# Nanobody mutations against a RelE/ParE family toxin

The target is a type II toxin-antitoxin system RelE/ParE family toxin.

Target sequence: MVRITIVRSLALEIKKKFSKSEANKILDLLYTLEESPSKGKTVGNVGGVIIRELKYKGFRFYFVTDGFVLNCMKEKELIDLLMHFVRMSDKRKQQKVIDEIKEVLRNIGPSGFV

Starting nanobody, numbered sequentially along the chain: QVQLVESGGSLVQPGGSLRLSCAASGRSISHYDVGWFRQAPGKEREFVAAIDAFDGTTNYADSAKGRFTLSRDNTKNTVYLQMNSLKPDDTAVYYCAAIYITWNPGLPEDYDYWGQGTQVTVSS

Co-folded model of the target and the binder:
Amino acid sequence: MVRITIVRSLALEIKKKFSKSEANKILDLLYTLEESPSKGKTVGNVGGVIIRELKYKGFRFYFVTDGFVLNCMKEKELIDLLMHFVRMSDKRKQQKVIDEIKEVLRNIGPSGFV
Amino acid sequence: QVQLVESGGSLVQPGGSLRLSCAASGRSISHYDVGWFRQAPGKEREFVAAIDAFDGTTNYADSAKGRFTLSRDNTKNTVYLQMNSLKPDDTAVYYCAAIYITWNPGLPEDYDYWGQGTQVTVSS
Repeated sequence: MVRITIVRSLALEIKKKFSKSEANKILDLLYTLEESPSKGKTVGNVGGVIIRELKYKGFRFYFVTDGFVLNCMKEKELIDLLMHFVRMSDKRKQQKVIDEIKEVLRNIGPSGFV
Repeated sequence: QVQLVESGGSLVQPGGSLRLSCAASGRSISHYDVGWFRQAPGKEREFVAAIDAFDGTTNYADSAKGRFTLSRDNTKNTVYLQMNSLKPDDTAVYYCAAIYITWNPGLPEDYDYWGQGTQVTVSS
């Protein structure tokens, strides 16, 4: 069973964009992924870290796992995390990390251009 | 959804200590903002303390600061309110309440799920 952790910035954005009732329904739905972790779509793997996407009413949530905990985040936070992977990669691995990030970005696409 | 049951309320002498428990079932308590409220006879429910689900930040009413401590034990699916230096003014029914995310942790109406309460009585 996977444990869900929702990053604080995503929690704040949910609070900002939704009513209390809707925000709490979204959080209940996201936490059900602990029982059904295969729901999201796998959008890539960067440096051995699997990335999944879940959609809810036009909003996209990204799940990044360390093997025990699934961190739920929005697209901006995912992109920031991926750029940190590039900066932290050593010289021998950096091109592979960049290629893996490009594949993730292709799979998630621009949110506003459907 | 989540069910909450308070326990640990009893009669205690002034200056004594008591630990209240809020046991959750149906869902993991670690996902919820949890608040403790109390209601003395003839008074409105008042805020005591709250703990944030996302970063563990605690907030205490002025009457509780320095005397009461919130903690969470996820392995027992339980939130605790440790109450020290109890005073007669602390006599009340204590309720725990939960919601995934609260806008105002001090407002009872911000919480969706409530326990049935546990009586604390402080008298000589």

All structures and binding effects here are computed, and none has been tested experimentally.

## Ile99 to Ala

In the Ile99 to Ala variant, predicted binding is stronger than in the starting sequence. Ile99, in the binder's CDR3, lies against target Lys20 and Asn24, whereas alanine only grazes Lys20. Neighboring contacts rearrange: some disappear, while binder Ile101, Trp103 and Asp112 gain hydrogen bonds. The smaller side chain may let the loop settle differently. This variant becomes the parent sequence.

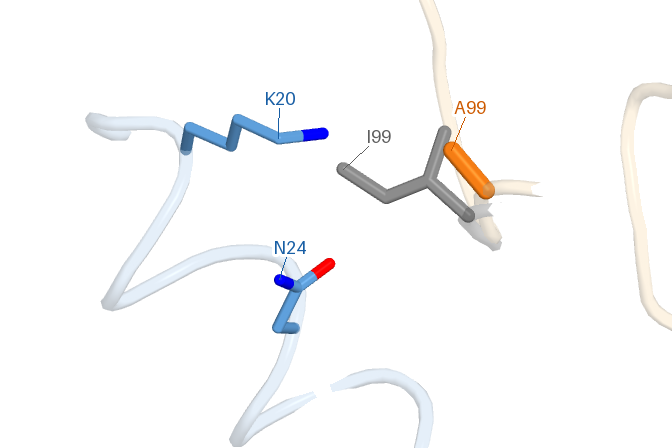
Ile99 to Ala near Lys20 and Asn24, with the old side chain gray, the new one orange and target residues blue. Each close-up shows one of several predicted models, with close polar atoms joined by dashes; the description keeps to bonds found in a majority of the models.

## Ile101 to Phe

The modeled interaction between the target and the Ile101 to Phe variant is essentially unaffected. Isoleucine in this CDR3 position meets target Ile14, Lys15 and Leu27, and the ring adds Ala11 and Ala23. This largely hydrophobic patch appears to accept either residue. The parent sequence stays.

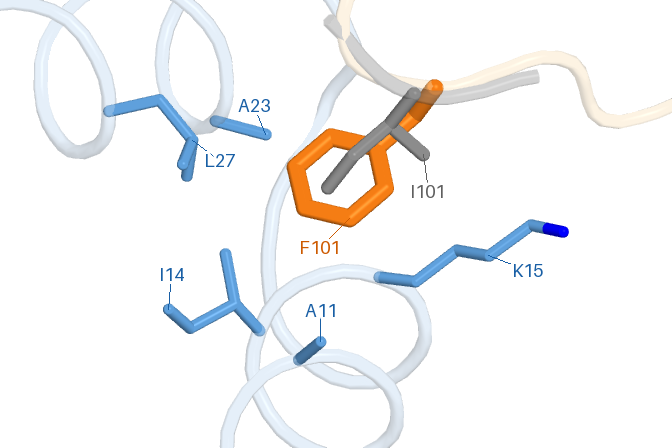
Ile101 to Phe beside target Ala11, Ile14, Lys15, Ala23 and Leu27.

## Arg27 to Pro, Asp55 to Gly, Tyr100 to Pro and Ile101 to Thr

Modeling these four mutations suggests far poorer binding. No reliable pose emerges. In the parent sequence, binder Arg27 and Asp55 form salt bridges with target Asp28 and Arg8, while Tyr100 and Ile101 supply broad packing. The damage cannot be assigned to one mutation, and all are dropped.

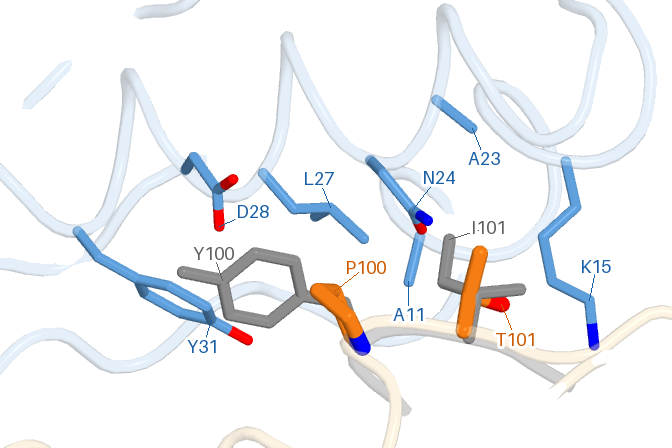
Ile101 to Thr and Tyr100 to Pro near target Lys15, Asn24, Leu27, Asp28 and Tyr31.

## Asp112 to Thr

After Asp112 to Thr, predicted binding falls sharply. The CDR3 aspartate makes a salt bridge with target Lys20 and a hydrogen bond to Asn24. Threonine has no charge to pair with lysine, which may explain why the model finds no convincing pose. Asp112 stays.

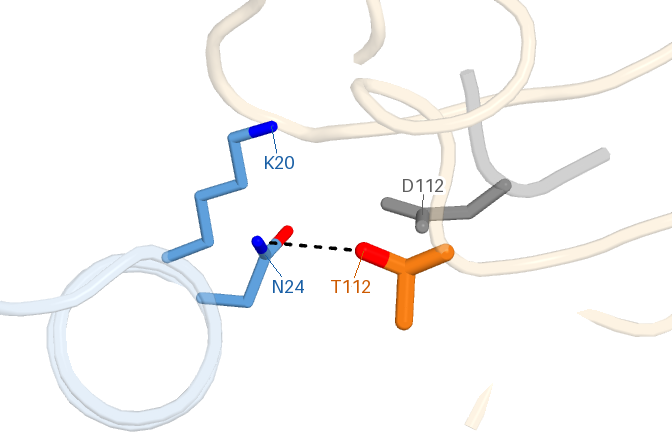
Asp112 to Thr beside target Lys20 and Asn24.

## Thr102 to Trp

The predicted affinity with Thr102 to Trp trails that of the parent sequence. Thr102, in CDR3, hydrogen-bonds through its backbone to target Lys15. Tryptophan hardly reaches that residue, and binder Trp103 also loses its hydrogen bond there. The bulky ring probably disturbs the loop, so it is not kept.

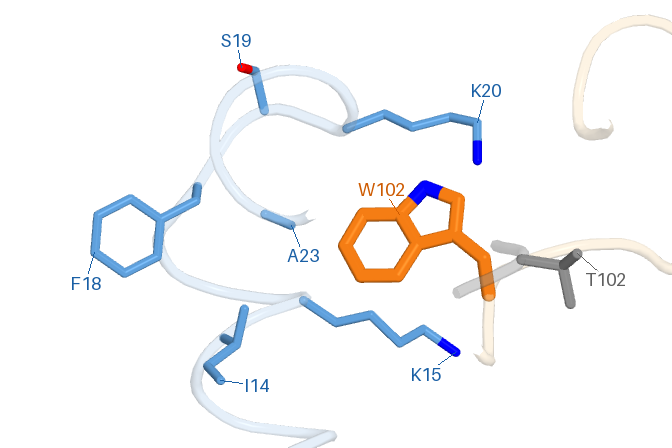
Thr102 to Trp near target Lys15, Phe18, Ser19 and Lys20.

## Ser28 to Pro, Asp55 to Glu, Ile101 to Phe and Tyr111 to Trp

Together, these mutations are a predicted gain for binding. In CDR1, Pro28 rests on target Arg3, where serine had no stable contact, although binder Arg27 loses its salt bridge. Glu55 preserves the pairing with target Arg8, Phe101 broadens the hydrophobic contact, and position 111 stays off the interface. Phe101 was neutral alone, and the source of the gain is unresolved. All four enter the parent sequence.

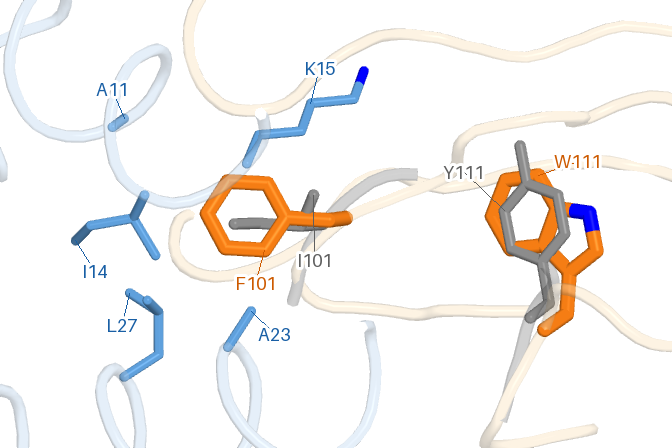
Ile101 to Phe and Tyr111 to Trp, with target Ala11, Ile14, Lys15, Ala23 and Leu27.

## Thr102 to Ser

In the Thr102 to Ser variant, computed binding is about as strong as in the parent sequence. The backbone bond to target Lys15 survives, though binder Glu55 and Phe101 each lose a polar contact. Small side chains seem sufficient here. Thr102 is retained.

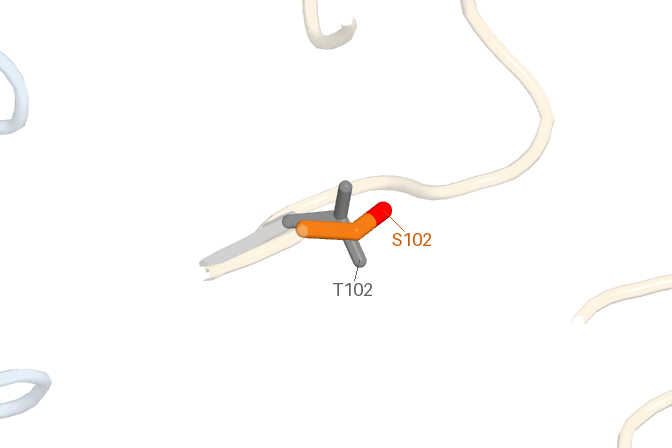
Thr102 to Ser, with no target residue close enough to be drawn.

## Phe101 to Tyr

The predicted interaction between the target and the Phe101 to Tyr variant suffers greatly. Of phenylalanine's packing partners, tyrosine keeps target Lys15 and Ala23 but loses Ala11, Ile14 and Leu27. Binder Thr102 also loses its backbone bond. The added hydroxyl likely fits poorly against this nonpolar surface. The mutation is discarded.

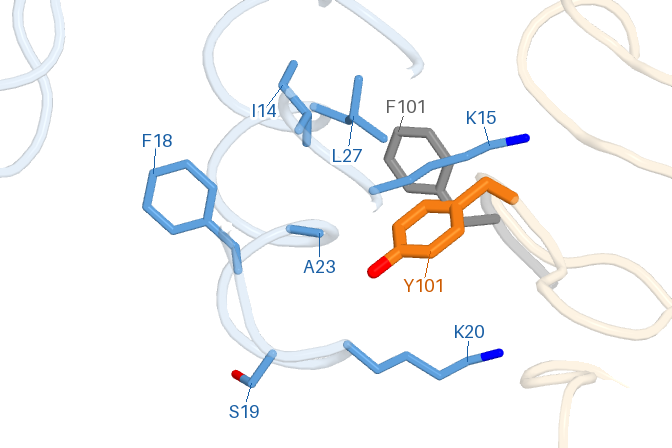
Phe101 to Tyr near target Ile14, Lys15, Ala23 and Leu27.

## Phe101 to Asp

Modeling Phe101 to Asp suggests much poorer binding. The complex has no dependable pose. Aspartate removes the ring that covers target Ala11, Ile14, Ala23 and Leu27, and burying a charge there would probably be costly. Phe101 remains.

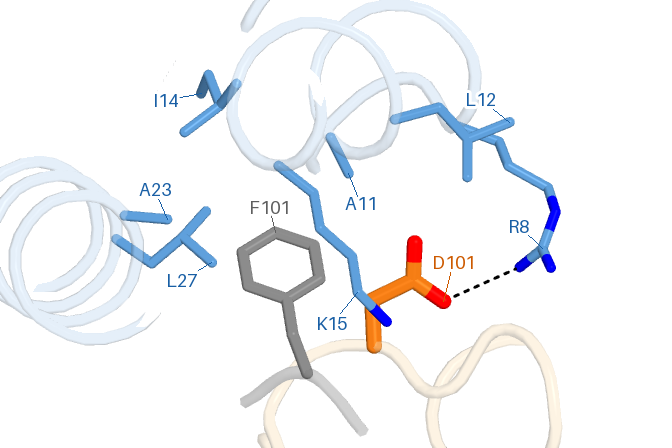
Phe101 to Asp near target Ala11, Ile14, Lys15, Ala23 and Leu27.

## Glu55 to Ala

After Glu55 to Ala, predicted binding is roughly unchanged. The CDR2 glutamate lies along target Arg8 and forms a salt bridge with it, while alanine makes only glancing contact. The bridge apparently contributes little, as is common for charge pairs exposed to water. The parent sequence keeps Glu55.

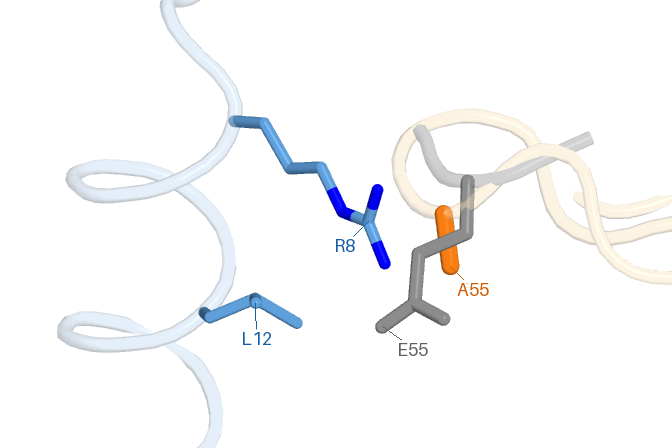
Glu55 to Ala beside target Arg8 and Leu12.

## Pro28 to Phe, Glu55 to Gln, Phe101 to Tyr and Asp110 to Thr

The predicted affinity with these four mutations falls far below that of the parent sequence. The binder shifts, and Tyr101 lands on target Arg8 and Leu12. Phe28 leaves target Arg3, while Gln55 and Thr110 lose their holds on target Arg8 and Lys20. Tyr101 was damaging alone, but the others may contribute. None is kept.

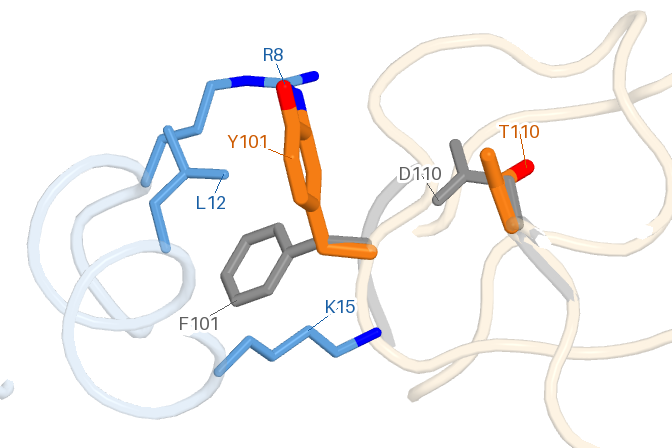
Phe101 to Tyr and Asp110 to Thr with target Arg8, Leu12 and Lys15, the old binder overlaid on the new pose.

## Asp33 to Ser

Asp33 to Ser is a predicted gain for binding. Neither residue at this CDR1 position touches the target consistently, so the contacts do not explain the result. An indirect effect on loop shape or charge is possible. Ser33 joins the parent sequence.

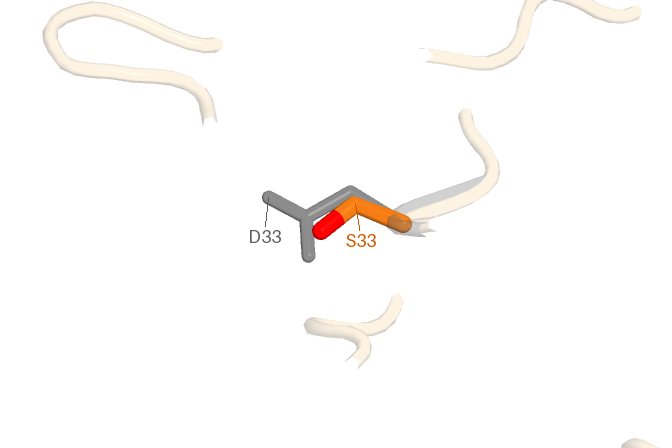
Asp33 to Ser, with no target residue near enough to be drawn.

## Glu55 to Asp, Thr58 to Ile, Phe101 to Leu and Trp111 to Tyr

In this variant, modeled binding is weaker than in the parent sequence. Leu101 keeps only target Lys15 and Leu27 from phenylalanine's contacts. Glu55 now packs against target Arg8 and Leu12, but the shorter aspartate reaches only Arg8. Binder positions 58 and 111 make no lasting contact. Reduced packing is a plausible cause, though no mutation is isolated. All are dropped.

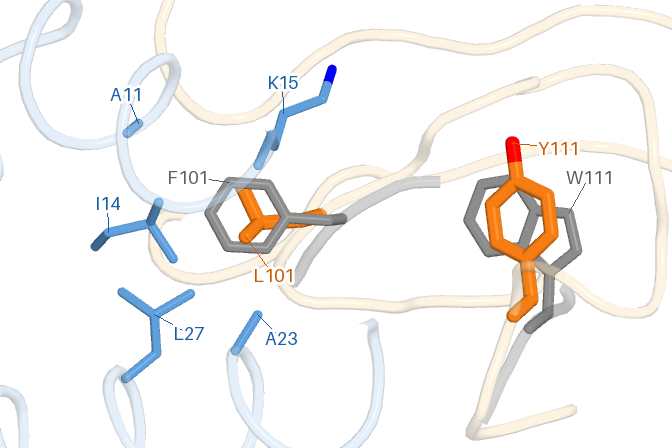
Phe101 to Leu and Trp111 to Tyr, with target Ala11, Ile14, Lys15, Ala23 and Leu27.

## Tyr100 to Ile

The computed interaction between the target and the Tyr100 to Ile variant suffers severely. This CDR3 tyrosine spans target Asn24, Leu27, Asp28 and Tyr31, and hydrogen-bonds to Asp28. Isoleucine retains only Leu27. This partly polar surface seems to need the ring's reach, its hydroxyl or both. Tyr100 stays.

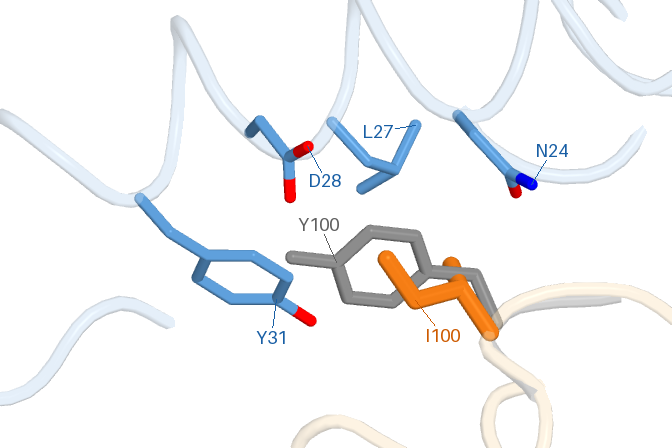
Tyr100 to Ile beside target Asn24, Leu27, Asp28 and Tyr31.

## Asp110 to Ser

Modeling Asp110 to Ser suggests essentially unchanged binding. Both residues hydrogen-bond to target Lys20 through the CDR3 backbone, which probably makes the side-chain charge dispensable. The parent sequence is left as it is.

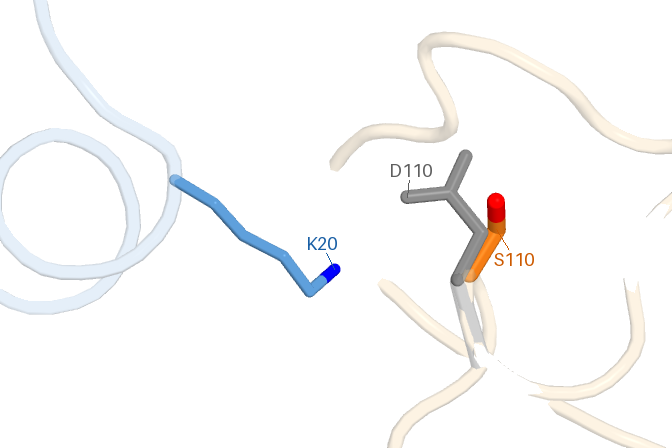
Asp110 to Ser beside target Lys20.

## Ser30 to Ala, Phe54 to Leu, Glu55 to Asp and Thr102 to Ser

After these four mutations, predicted binding is reduced. In CDR2, Phe54 covers target Ile6, Ala11 and Leu27, whereas leucine meets Ala11 and Leu12. Binder Ala30 and Asp55 just brush target Arg3 and Arg8, respectively, and Ser102 keeps its backbone bond. Losing the ring may matter, but that mutation is not tested alone. The variant is set aside.

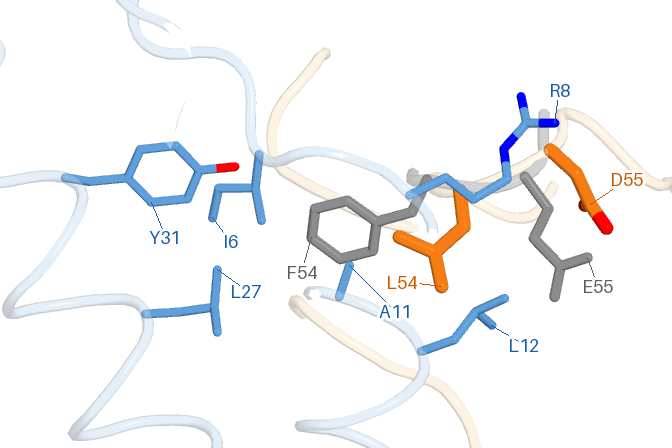
Phe54 to Leu and Glu55 to Asp near target Ile6, Arg8, Ala11, Leu12 and Leu27.

## Phe101 to Ser

The predicted affinity with Phe101 to Ser trails that of the parent sequence by a wide margin. Serine keeps the backbone bond to target Lys20 but packs only against Lys15, apparently leaving the hydrophobic patch unfilled. New contacts from binder Trp103 do not compensate. Phe101 is retained.

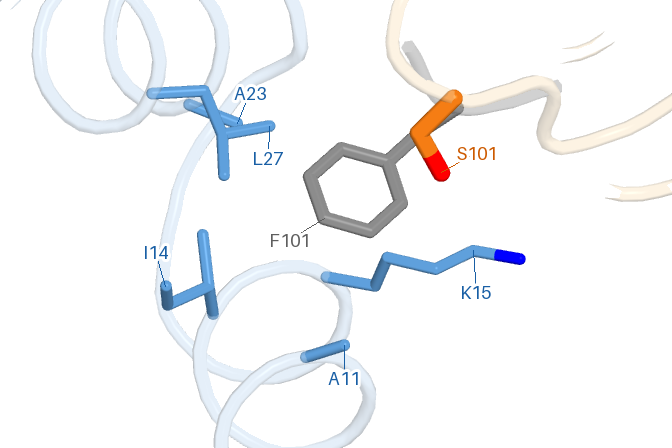
Phe101 to Ser beside target Ala11, Ile14, Lys15, Ala23 and Leu27.

## The resulting design

The best design carries Ser28 to Pro, Asp33 to Ser, Asp55 to Glu, Ile99 to Ala, Ile101 to Phe and Tyr111 to Trp. It is predicted to bind far better than the starting nanobody, with moderate confidence in the modeled interface.

Final sequence: QVQLVESGGSLVQPGGSLRLSCAASGRPISHYSVGWFRQAPGKEREFVAAIDAFEGTTNYADSAKGRFTLSRDNTKNTVYLQMNSLKPDDTAVYYCAAAYFTWNPGLPEDWDYWGQGTQVTVSS

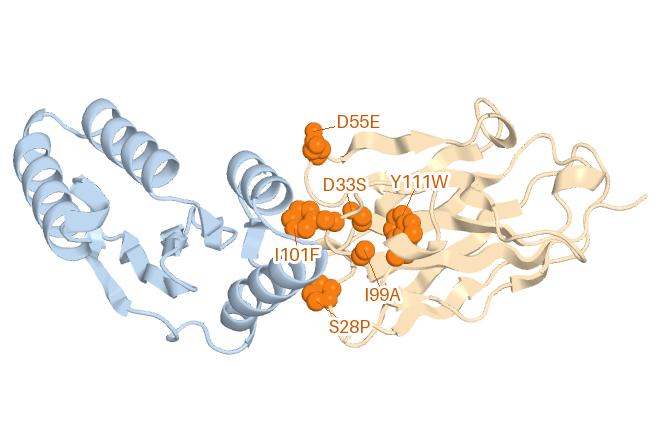
The whole final complex, with the target pale blue, the binder pale orange and side chains that differ from the start as orange spheres.

## What this target wants from a binder

The predictions favor a CDR3 anchored on the target's helical surface. Binder position 101 needs a sizable nonpolar side chain, Phe or Ile, for the patch around target Ile14 and Leu27. Position 100 favors Tyr across target Asn24 to Tyr31, and position 112 favors Asp for target Lys20 and Asn24. Binder Trp103, Phe54, His31 and Pro28 add contacts whose individual worth is untested.

Small residues suit binder positions 99 (Ala) and 102 (Thr or Ser), and Ser is preferred to Asp at 33. The charges at 55 and 110 appear individually optional. The predictions argue against Tyr, Asp or Ser at 101, Ile at 100, Trp at 102 and Thr at 112.